Q: The target is a secreted and surface protein from Lysobacter: MAPAGAMADSAARALPETAPKNLLEVAAAQGSFSIFCDSVERAGLTELLNGNGPFTAFIPIDAAFGKLPEGMLETLFRPENKSQLADVLYGHLVPKRKTVVEFERWDALKTVNGRNVAIQSVNKQVSFGTGKVMLPNIYSSNAVIHGIDRVNLPTN

The starting design is an 88-residue minibinder: SSREEDEAILAQVENPELRRIARRALRRLRRILRKGGSLKRVEREIERNKRKALRRFTDKEILHRVMETFVMITILFGNLPGDDDLLQ

Computed backbone of the complex, before any changes:
Amino acid sequence: MAPAGAMADSAARALPETAPKNLLEVAAAQGSFSIFCDSVERAGLTELLNGNGPFTAFIPIDAAFGKLPEGMLETLFRPENKSQLADVLYGHLVPKRKTVVEFERWDALKTVNGRNVAIQSVNKQVSFGTGKVMLPNIYSSNAVIHGIDRVNLPTN
Amino acid sequence: SSREEDEAILAQVENPELRRIARRALRRLRRILRKGGSLKRVEREIERNKRKALRRFTDKEILHRVMETFVMITILFGNLPGDDDLLQ
């Protein structure tokens, strides 16, 4: 039998409030990930992130983008830098769904762009690269989201 | 099925030459797994095929599509059963 999601119940295709939403819908509803959602659209990654996954998304909160060097966000958002923006975003995506507890098993996670990003856990505070996990274990239909307080950059 | 997963990626690849390269890469990766190759071999093969594709093209839009295509392939093979070490 197909999952009891929207496809198995045509009346429930109007989607009850508890139906799972994908990563982008959940991120948009959080209110803290507005700049990330904008960056996904600008990088042309909407279809990729709507895919089946599963994956883990370490999403910088809006305040994290404010910590970038002056002018860097504006530069990344220029149309000619679309591929650079995409590469930054890829550095925040890990294949497979991983919860915060699972991070104690690894010193690093390989992101979808092939780079290793350090995992640190000190006094139960987990960091992904330079970003502390502030909003752990936000579940969606195709990913686990962890809100982080810094943007990881490929050259750092 | 594995065939359906591969075709879903290929359907998103509009450039015919890139699609052909991606199809060949997917077949090679499936062969490695079928022959009992390590997950580390799969990772190296993905990276090798990505680098070859990046050298094949000079158009910036196509190079962007190469990166997207190999990210999709990476996600696909990163979710195989018993492959937690593929991410390490």
């Amino acid at each position: 039998m197909a999952p009891a999601g929207a496809m198995a119940d045509s009346a429930a295709r109007a989607l009850p409030e508890t139906a799972p939403k994908n990563l982008l819908e959940v991120a948009a509803a959080q209110g803290s990930f507005s700049i990330f959602c904008d960056s996904v659209e600008r990088a042309g990654l909407t279809e990729l992130l709507n895919g089946n996954g599963p994956f883990t998304a370490f999403i910088p909160i809006d305040a994290a983008f404010g910590k970038l060097p002056e002018g860097m966000l504006e530069t990344l958002f220029r149309p000619e830098n679309k591929s650079q923006l995409a590469d930054v975003l890829y550095g925040h995506l890990v294949p497979k769904r991983k919860t915060v507890v699972e991070f104690e098993r690894w010193d690093a996670l390989k992101t979808v762009n092939g780079r290793n990003v350090a995992i640190q856990s000190v006094n139960k505070q987990v960091s992904f690269g330079t970003g502390k996990v502030m909003l752990p274990n936000i579940y969606s239909s195709n990913a686990v989201i962890h809100g982080i307080d810094r943007v990881n950059l490929p050259t750092n | 099925s594995s065939r359906e997963e591969d075709e879903a990626i290929l359907a998103q690849v509009e450039n015919p030459e890139l699609r052909r390269i991606a199809r060949r890469a997917l077949r090679r990766l499936r062969r490695i797994l079928r022959k009992g190759g390590s997950l580390k071999r799969v990772e190296r093969e993905i990276e090798r095929n990505k680098r070859k594709a990046l050298r094949r093209f000079t158009d910036k839009e196509i190079l962007h599509r190469v990166m997207e295509t190999f990210v999709m392939i990476t996600i696909l093979f990163g979710n195989l059963p018993g492959d937690d070490d593929l991410l390490q």

How does it sit?

A: The structures and binding effects here are all computed, not measured. On binder helix 4, V71 rests against target L48, Y90 and V112, while T74 and I75 also meet V112. Binder H64 hydrogen-bonds to target S83, and N79 to the backbone of target P54 and K96. Binder E43 forms a salt bridge with target K110, as do D83 and D84 with target K96.

Q: The first trial combines R3->E, G78->V and L86->E. G78, on helix 4, grazes target P95 and K96; R3 on helix 1 and L86 on helix 5 have no lasting contact. Better or worse?

A: Far better in predicted binding, making this the current lead. V78 settles against target P95, E86 brushes target W106, and I75 gains target G53. Valine plausibly fills space that glycine leaves empty, though no substitution is isolated.

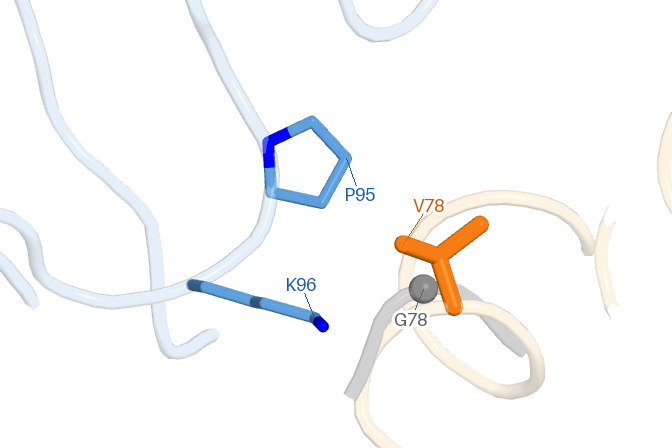
G78->V beside target P95 and K96, with the old side chain gray, the new one orange and target residues blue. Throughout, dashed lines are the polar contacts of just the one model drawn; a bond that most other predictions lack is treated as absent in the text.

Q: How would you tag E43->D with M67->S: better, worse or tie? E43, on helix 3, lies against target K110; M67, on helix 4, skims target Y90.

A: Far worse, by prediction. No reliable bound arrangement emerges, and this trial alone cannot apportion the loss between the shortened side chains.

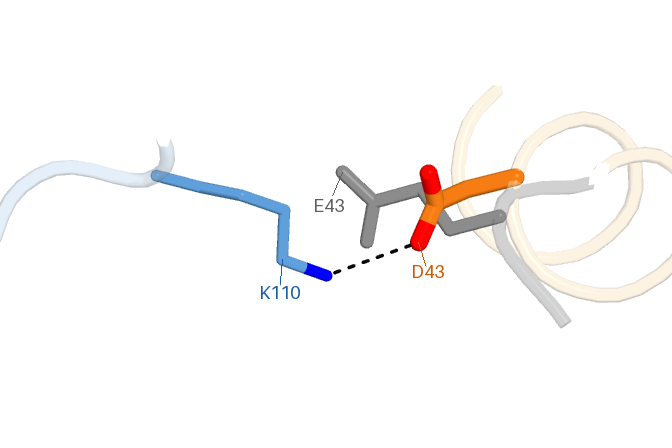
E43->D beside target K110.

Q: Does E43->D alone, at that K110 contact, retain, exceed or fall short of the current lead's binding?

A: It is predicted to fall far short, again without a dependable placement. Aspartate keeps the charge but is one carbon shorter, suggesting that reach matters here.

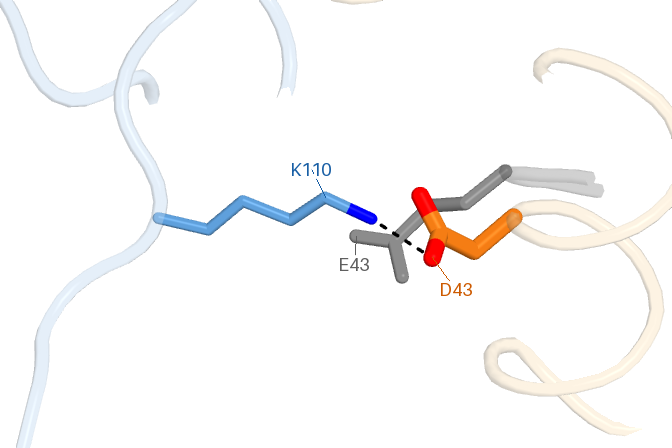
E43->D on its own, with target K110.

Q: Which way does binding move with K60->Y, E68->L and D85->V? On helix 4, K60 hydrogen-bonds to target E80's backbone and E68 grazes target G44 and Y90. D85, on helix 5, has no regular partner.

A: Downward, as modelled. L68 meets target L48 and V85 meets target K96, but Y60 loses the hydrogen bond. Binder H64 also loses its bond to target S83, and M72 its packing with target L48. These losses may outweigh the gains.

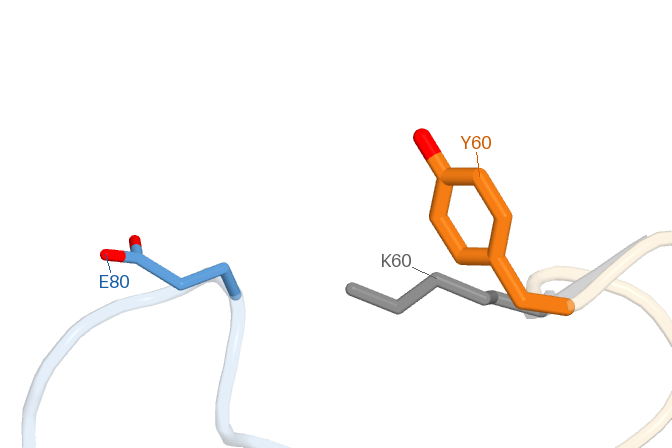
K60->Y near target E80.

Q: Does K60->P alone, replacing the lysine bonded to target E80, improve binding?

A: No, predicted binding is worse. P60 makes no lasting contact. Neither replacement keeps the bond, which suggests it helps this design; proline may also disturb the helix.

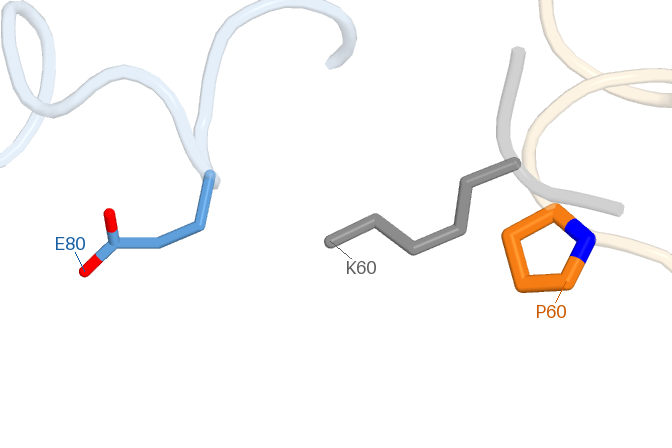
K60->P near target E80.

Q: What is the consequence of K50->Y? This helix 3 lysine hydrogen-bonds to target N113's backbone.

A: Reduced binding is expected. Y50 has no steady partner, H64 loses its bond to target S83, and N79 stops packing against target K96, although M67 gains target Y90. The ring may shift how the binder sits.

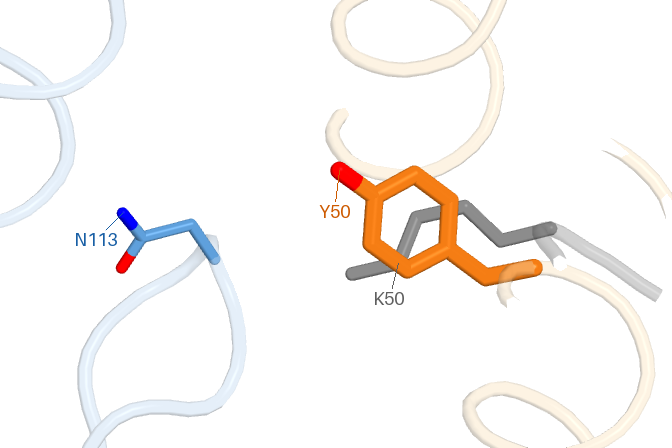
K50->Y near target N113.

Q: Suppose I order E43->R with E68->V. E43 lies against target K110, and E68 skims target G44 and Y90. Should I expect better or worse?

A: Far better computed binding, and both substitutions join the current lead. R43 still packs against K110 despite their like charges, and V68 lightly touches target L45, L48 and Y90. Binder E61 gains a salt bridge to target K82, and binder R65's positive charge is no longer near that lysine, though the K50 and H64 hydrogen bonds go. Removing a carboxylate beside a hydrophobic patch may help, but neither substitution can take sole credit.

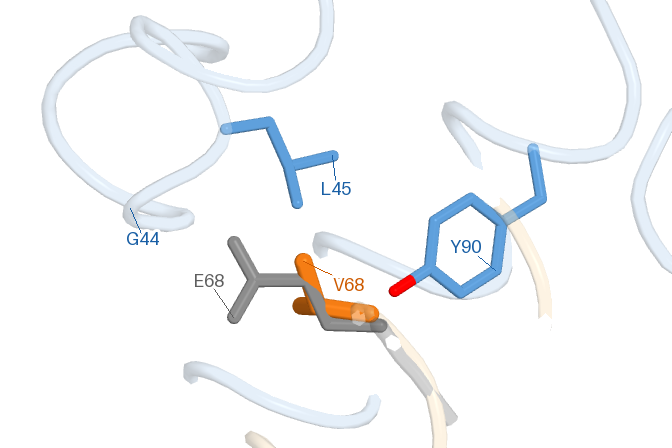
E68->V with target G44, L45 and Y90.

Q: Better, worse or tie for R43->K, E61->K and E86->K? R43 contacts target K110, E61 on helix 4 pairs with target K82, and E86 grazes target K96.

A: Far worse, in the prediction. K43 only brushes K110, K61 loses the salt bridge, and K86 skims target W106. Swapping acids for lysines probably suits this lysine-rich surface poorly, though the effects are not separated.

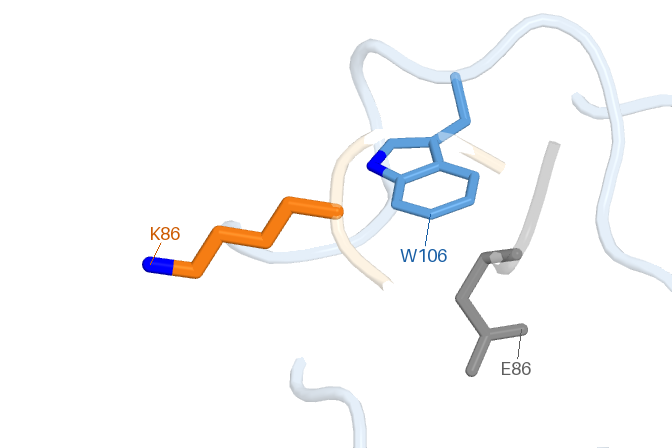
E86->K near target W106, with the old binder laid onto the new pose.

Q: Loop residue P81 has no lasting target contact. Does P81->Y match, exceed or fall short of the current lead?

A: It exceeds it in predicted binding and becomes the current lead. The backbones of Y81 and G82 hydrogen-bond to target K96, and D83 gains salt bridges to target K96 and K98, while V78's packing and N79's hydrogen bond with K96 are lost. Removing proline may free the loop to fit around that lysine, so the ring itself may matter little.

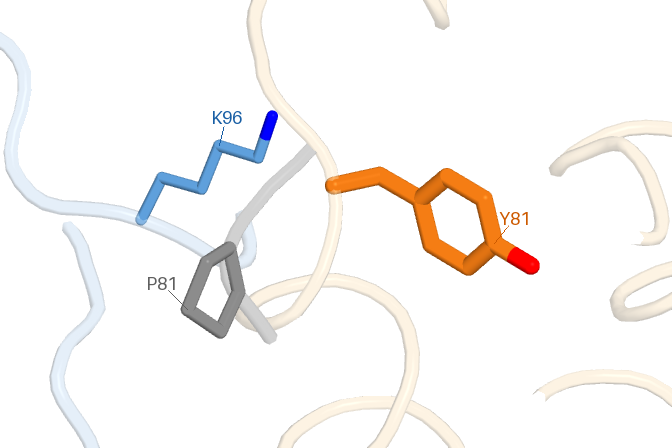
P81->Y beside target K96, with the old binder laid onto the new pose.

Q: Is there any shift with K50->R and L87->M? K50 now only grazes target N113, while L87, on helix 5, rests on target W106.

A: No clear shift is computed, so the current lead stays. Both replacements keep those contacts, as might be expected when one preserves charge and the other hydrophobicity.

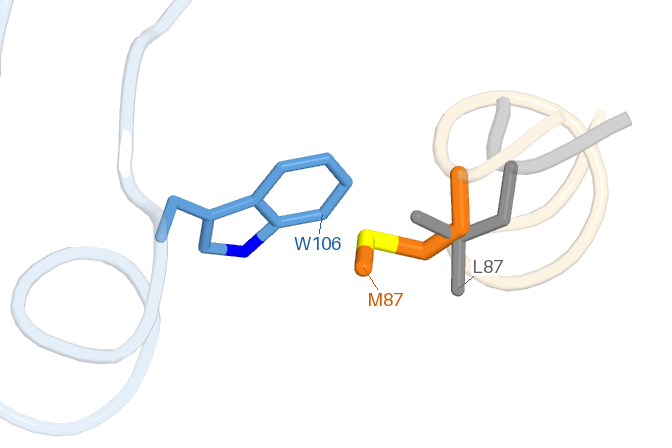
L87->M beside target W106.

Q: R65, on helix 4, brushes target G44 and E47. Does R65->H help?

A: No, predicted binding stays about the same, and the substitution is not kept. H65 has no steady partner, suggesting arginine's light contacts contribute little.

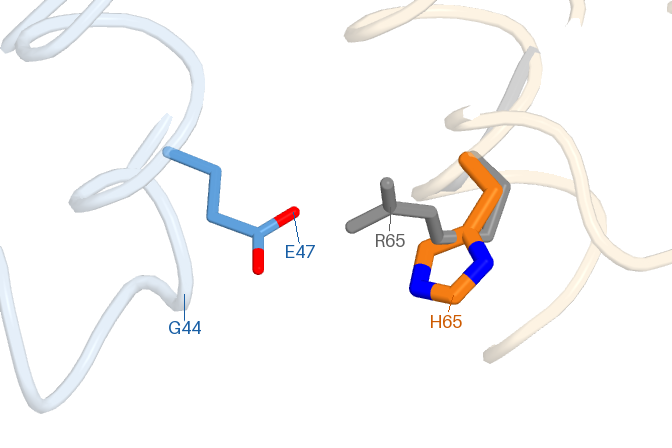
R65->H near target G44 and E47.

Q: Can you summarise H64->Q with V71->W, both on helix 4? H64 now bonds to target A43's backbone and leans on target K82; V71 sits against target L48, Y90 and V112.

A: Greatly reduced binding is predicted, with no trustworthy bound structure. Tryptophan is probably too bulky for valine's site, although losing histidine could also contribute.

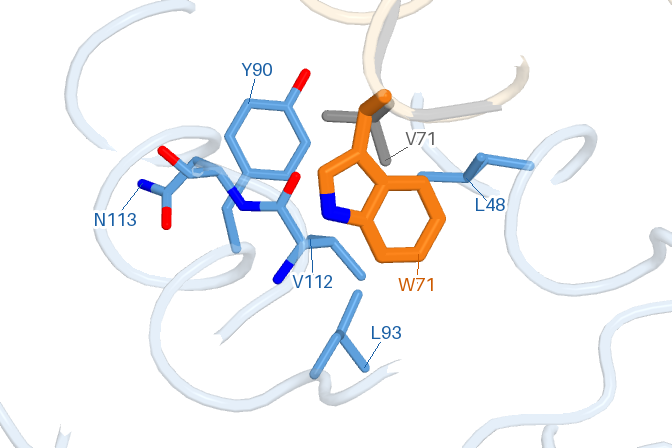
V71->W with target L48, Y90, L93, V112 and N113, the variant laid onto the earlier design's pose.

Q: Would R43->E, K50->Y and V71->M together be a better or worse order? R43 meets target K110, K50 skims target N113, and V71 occupies that same hydrophobic patch.

A: Worse; modelled binding drops. Yet E43 forms a salt bridge with K110, and M71 keeps valine's partners and adds N113. Binder H64 gains target G44, and R65 and M72 gain target E47. Y50 has no lasting contact and was unfavorable alone earlier, but the contacts do not readily explain this drop.

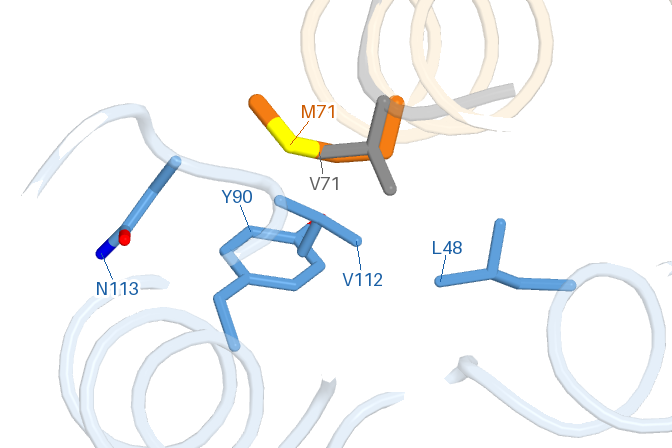
V71->M with target L48, Y90, V112 and N113.

Q: Which tag fits R65->Y, M72->V and T74->I, all on helix 4? R65 grazes target G44 and E47, M72 rests on target L48, and T74 brushes target P95 and V112.

A: Far worse, as computed, with no convincing placement. Valine may not reach L48, or the larger residues may crowd the interface; the cause is unresolved.

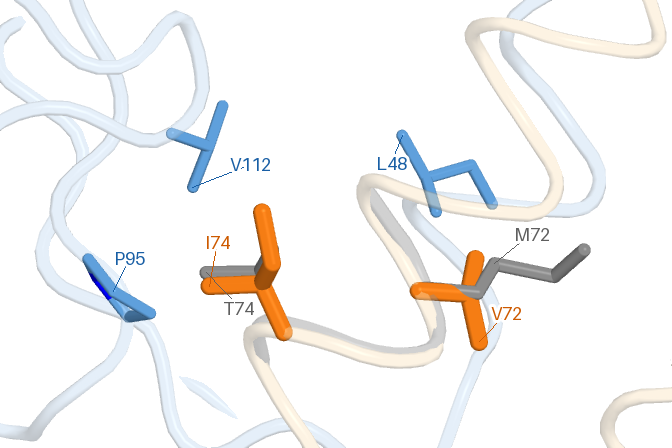
M72->V and T74->I with target L48, P95 and V112.

Q: E86 now lies against target K96 and W106, forming a salt bridge with the lysine. How does E86->D compare with the current lead?

A: It retains about the same predicted binding and is not carried forward. D86 has no steady contact, so this salt bridge appears dispensable.

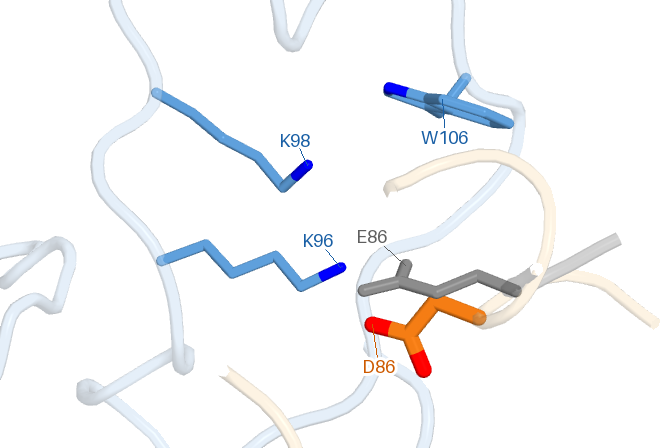
E86->D near target K96, K98 and W106.

Q: In which direction do E86->S and L87->V take binding? Both original residues contact target W106, and E86 also pairs with target K96.

A: Neither way appreciably, by prediction, so the current lead stands. S86 meets target W106 and L109 and bonds to target K110's backbone. V87 makes backbone hydrogen bonds with target D107 and A108. Binder V78 and D84 gain links to target K96 and K98 respectively, while G82 and D83 lose theirs. The tail seems to trade one arrangement for a comparable one.

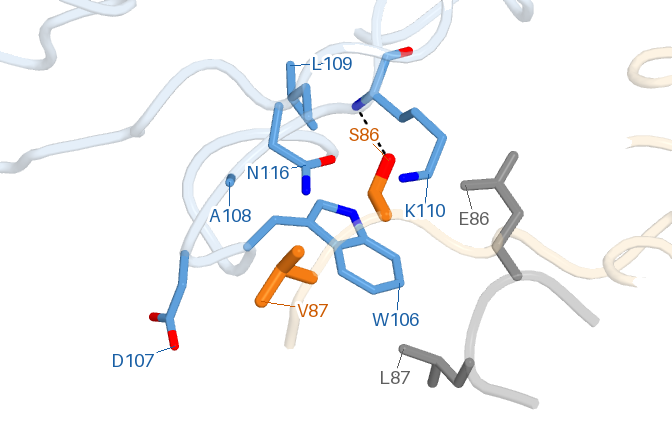
E86->S and L87->V with target W106, D107, A108, L109, K110 and N116, the old binder laid onto the new pose.

Q: Which design is best overall?

A: The one carrying R3->E, E43->R, E68->V, G78->V, P81->Y and L86->E. Its interface is confidently modelled, and its predicted binding is far better than the start's: SSEEEDEAILAQVENPELRRIARRALRRLRRILRKGGSLKRVRREIERNKRKALRRFTDKEILHRVMVTFVMITILFVNLYGDDDELQ

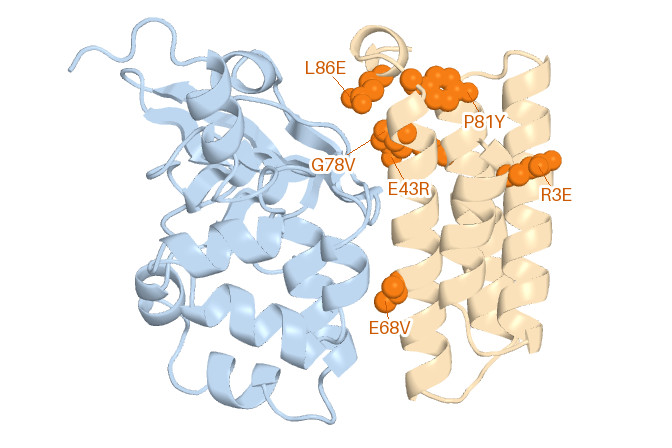
The final complex, with the target pale blue, the binder pale orange and side chains that differ from the start as orange spheres.

Q: What does this target want from a binder?

A: The predictions favor a closely fitted hydrophobic face on helix 4. Binder M67, V71, M72 and I75 cover the patch around target L48, F55, Y90 and V112, with V68 at its edge and V78 on target P95. Binder H64 and N79 add hydrogen bonds to the target's backbone.

Around that face, they favor acids at binder 61 and 83, facing target K82, K96 and K98, a long side chain such as arginine at 43, and a loop at 81 and 82 that offers its backbone to target K96. Binder positions 86 and 87 tolerate some variation.

They disfavor aspartate at binder 43, tyrosine at 50 and proline at 60. Larger residues at 71, a shorter one at 72 and lysines at 61 and 86 also look best avoided, though that evidence comes only from combined substitutions.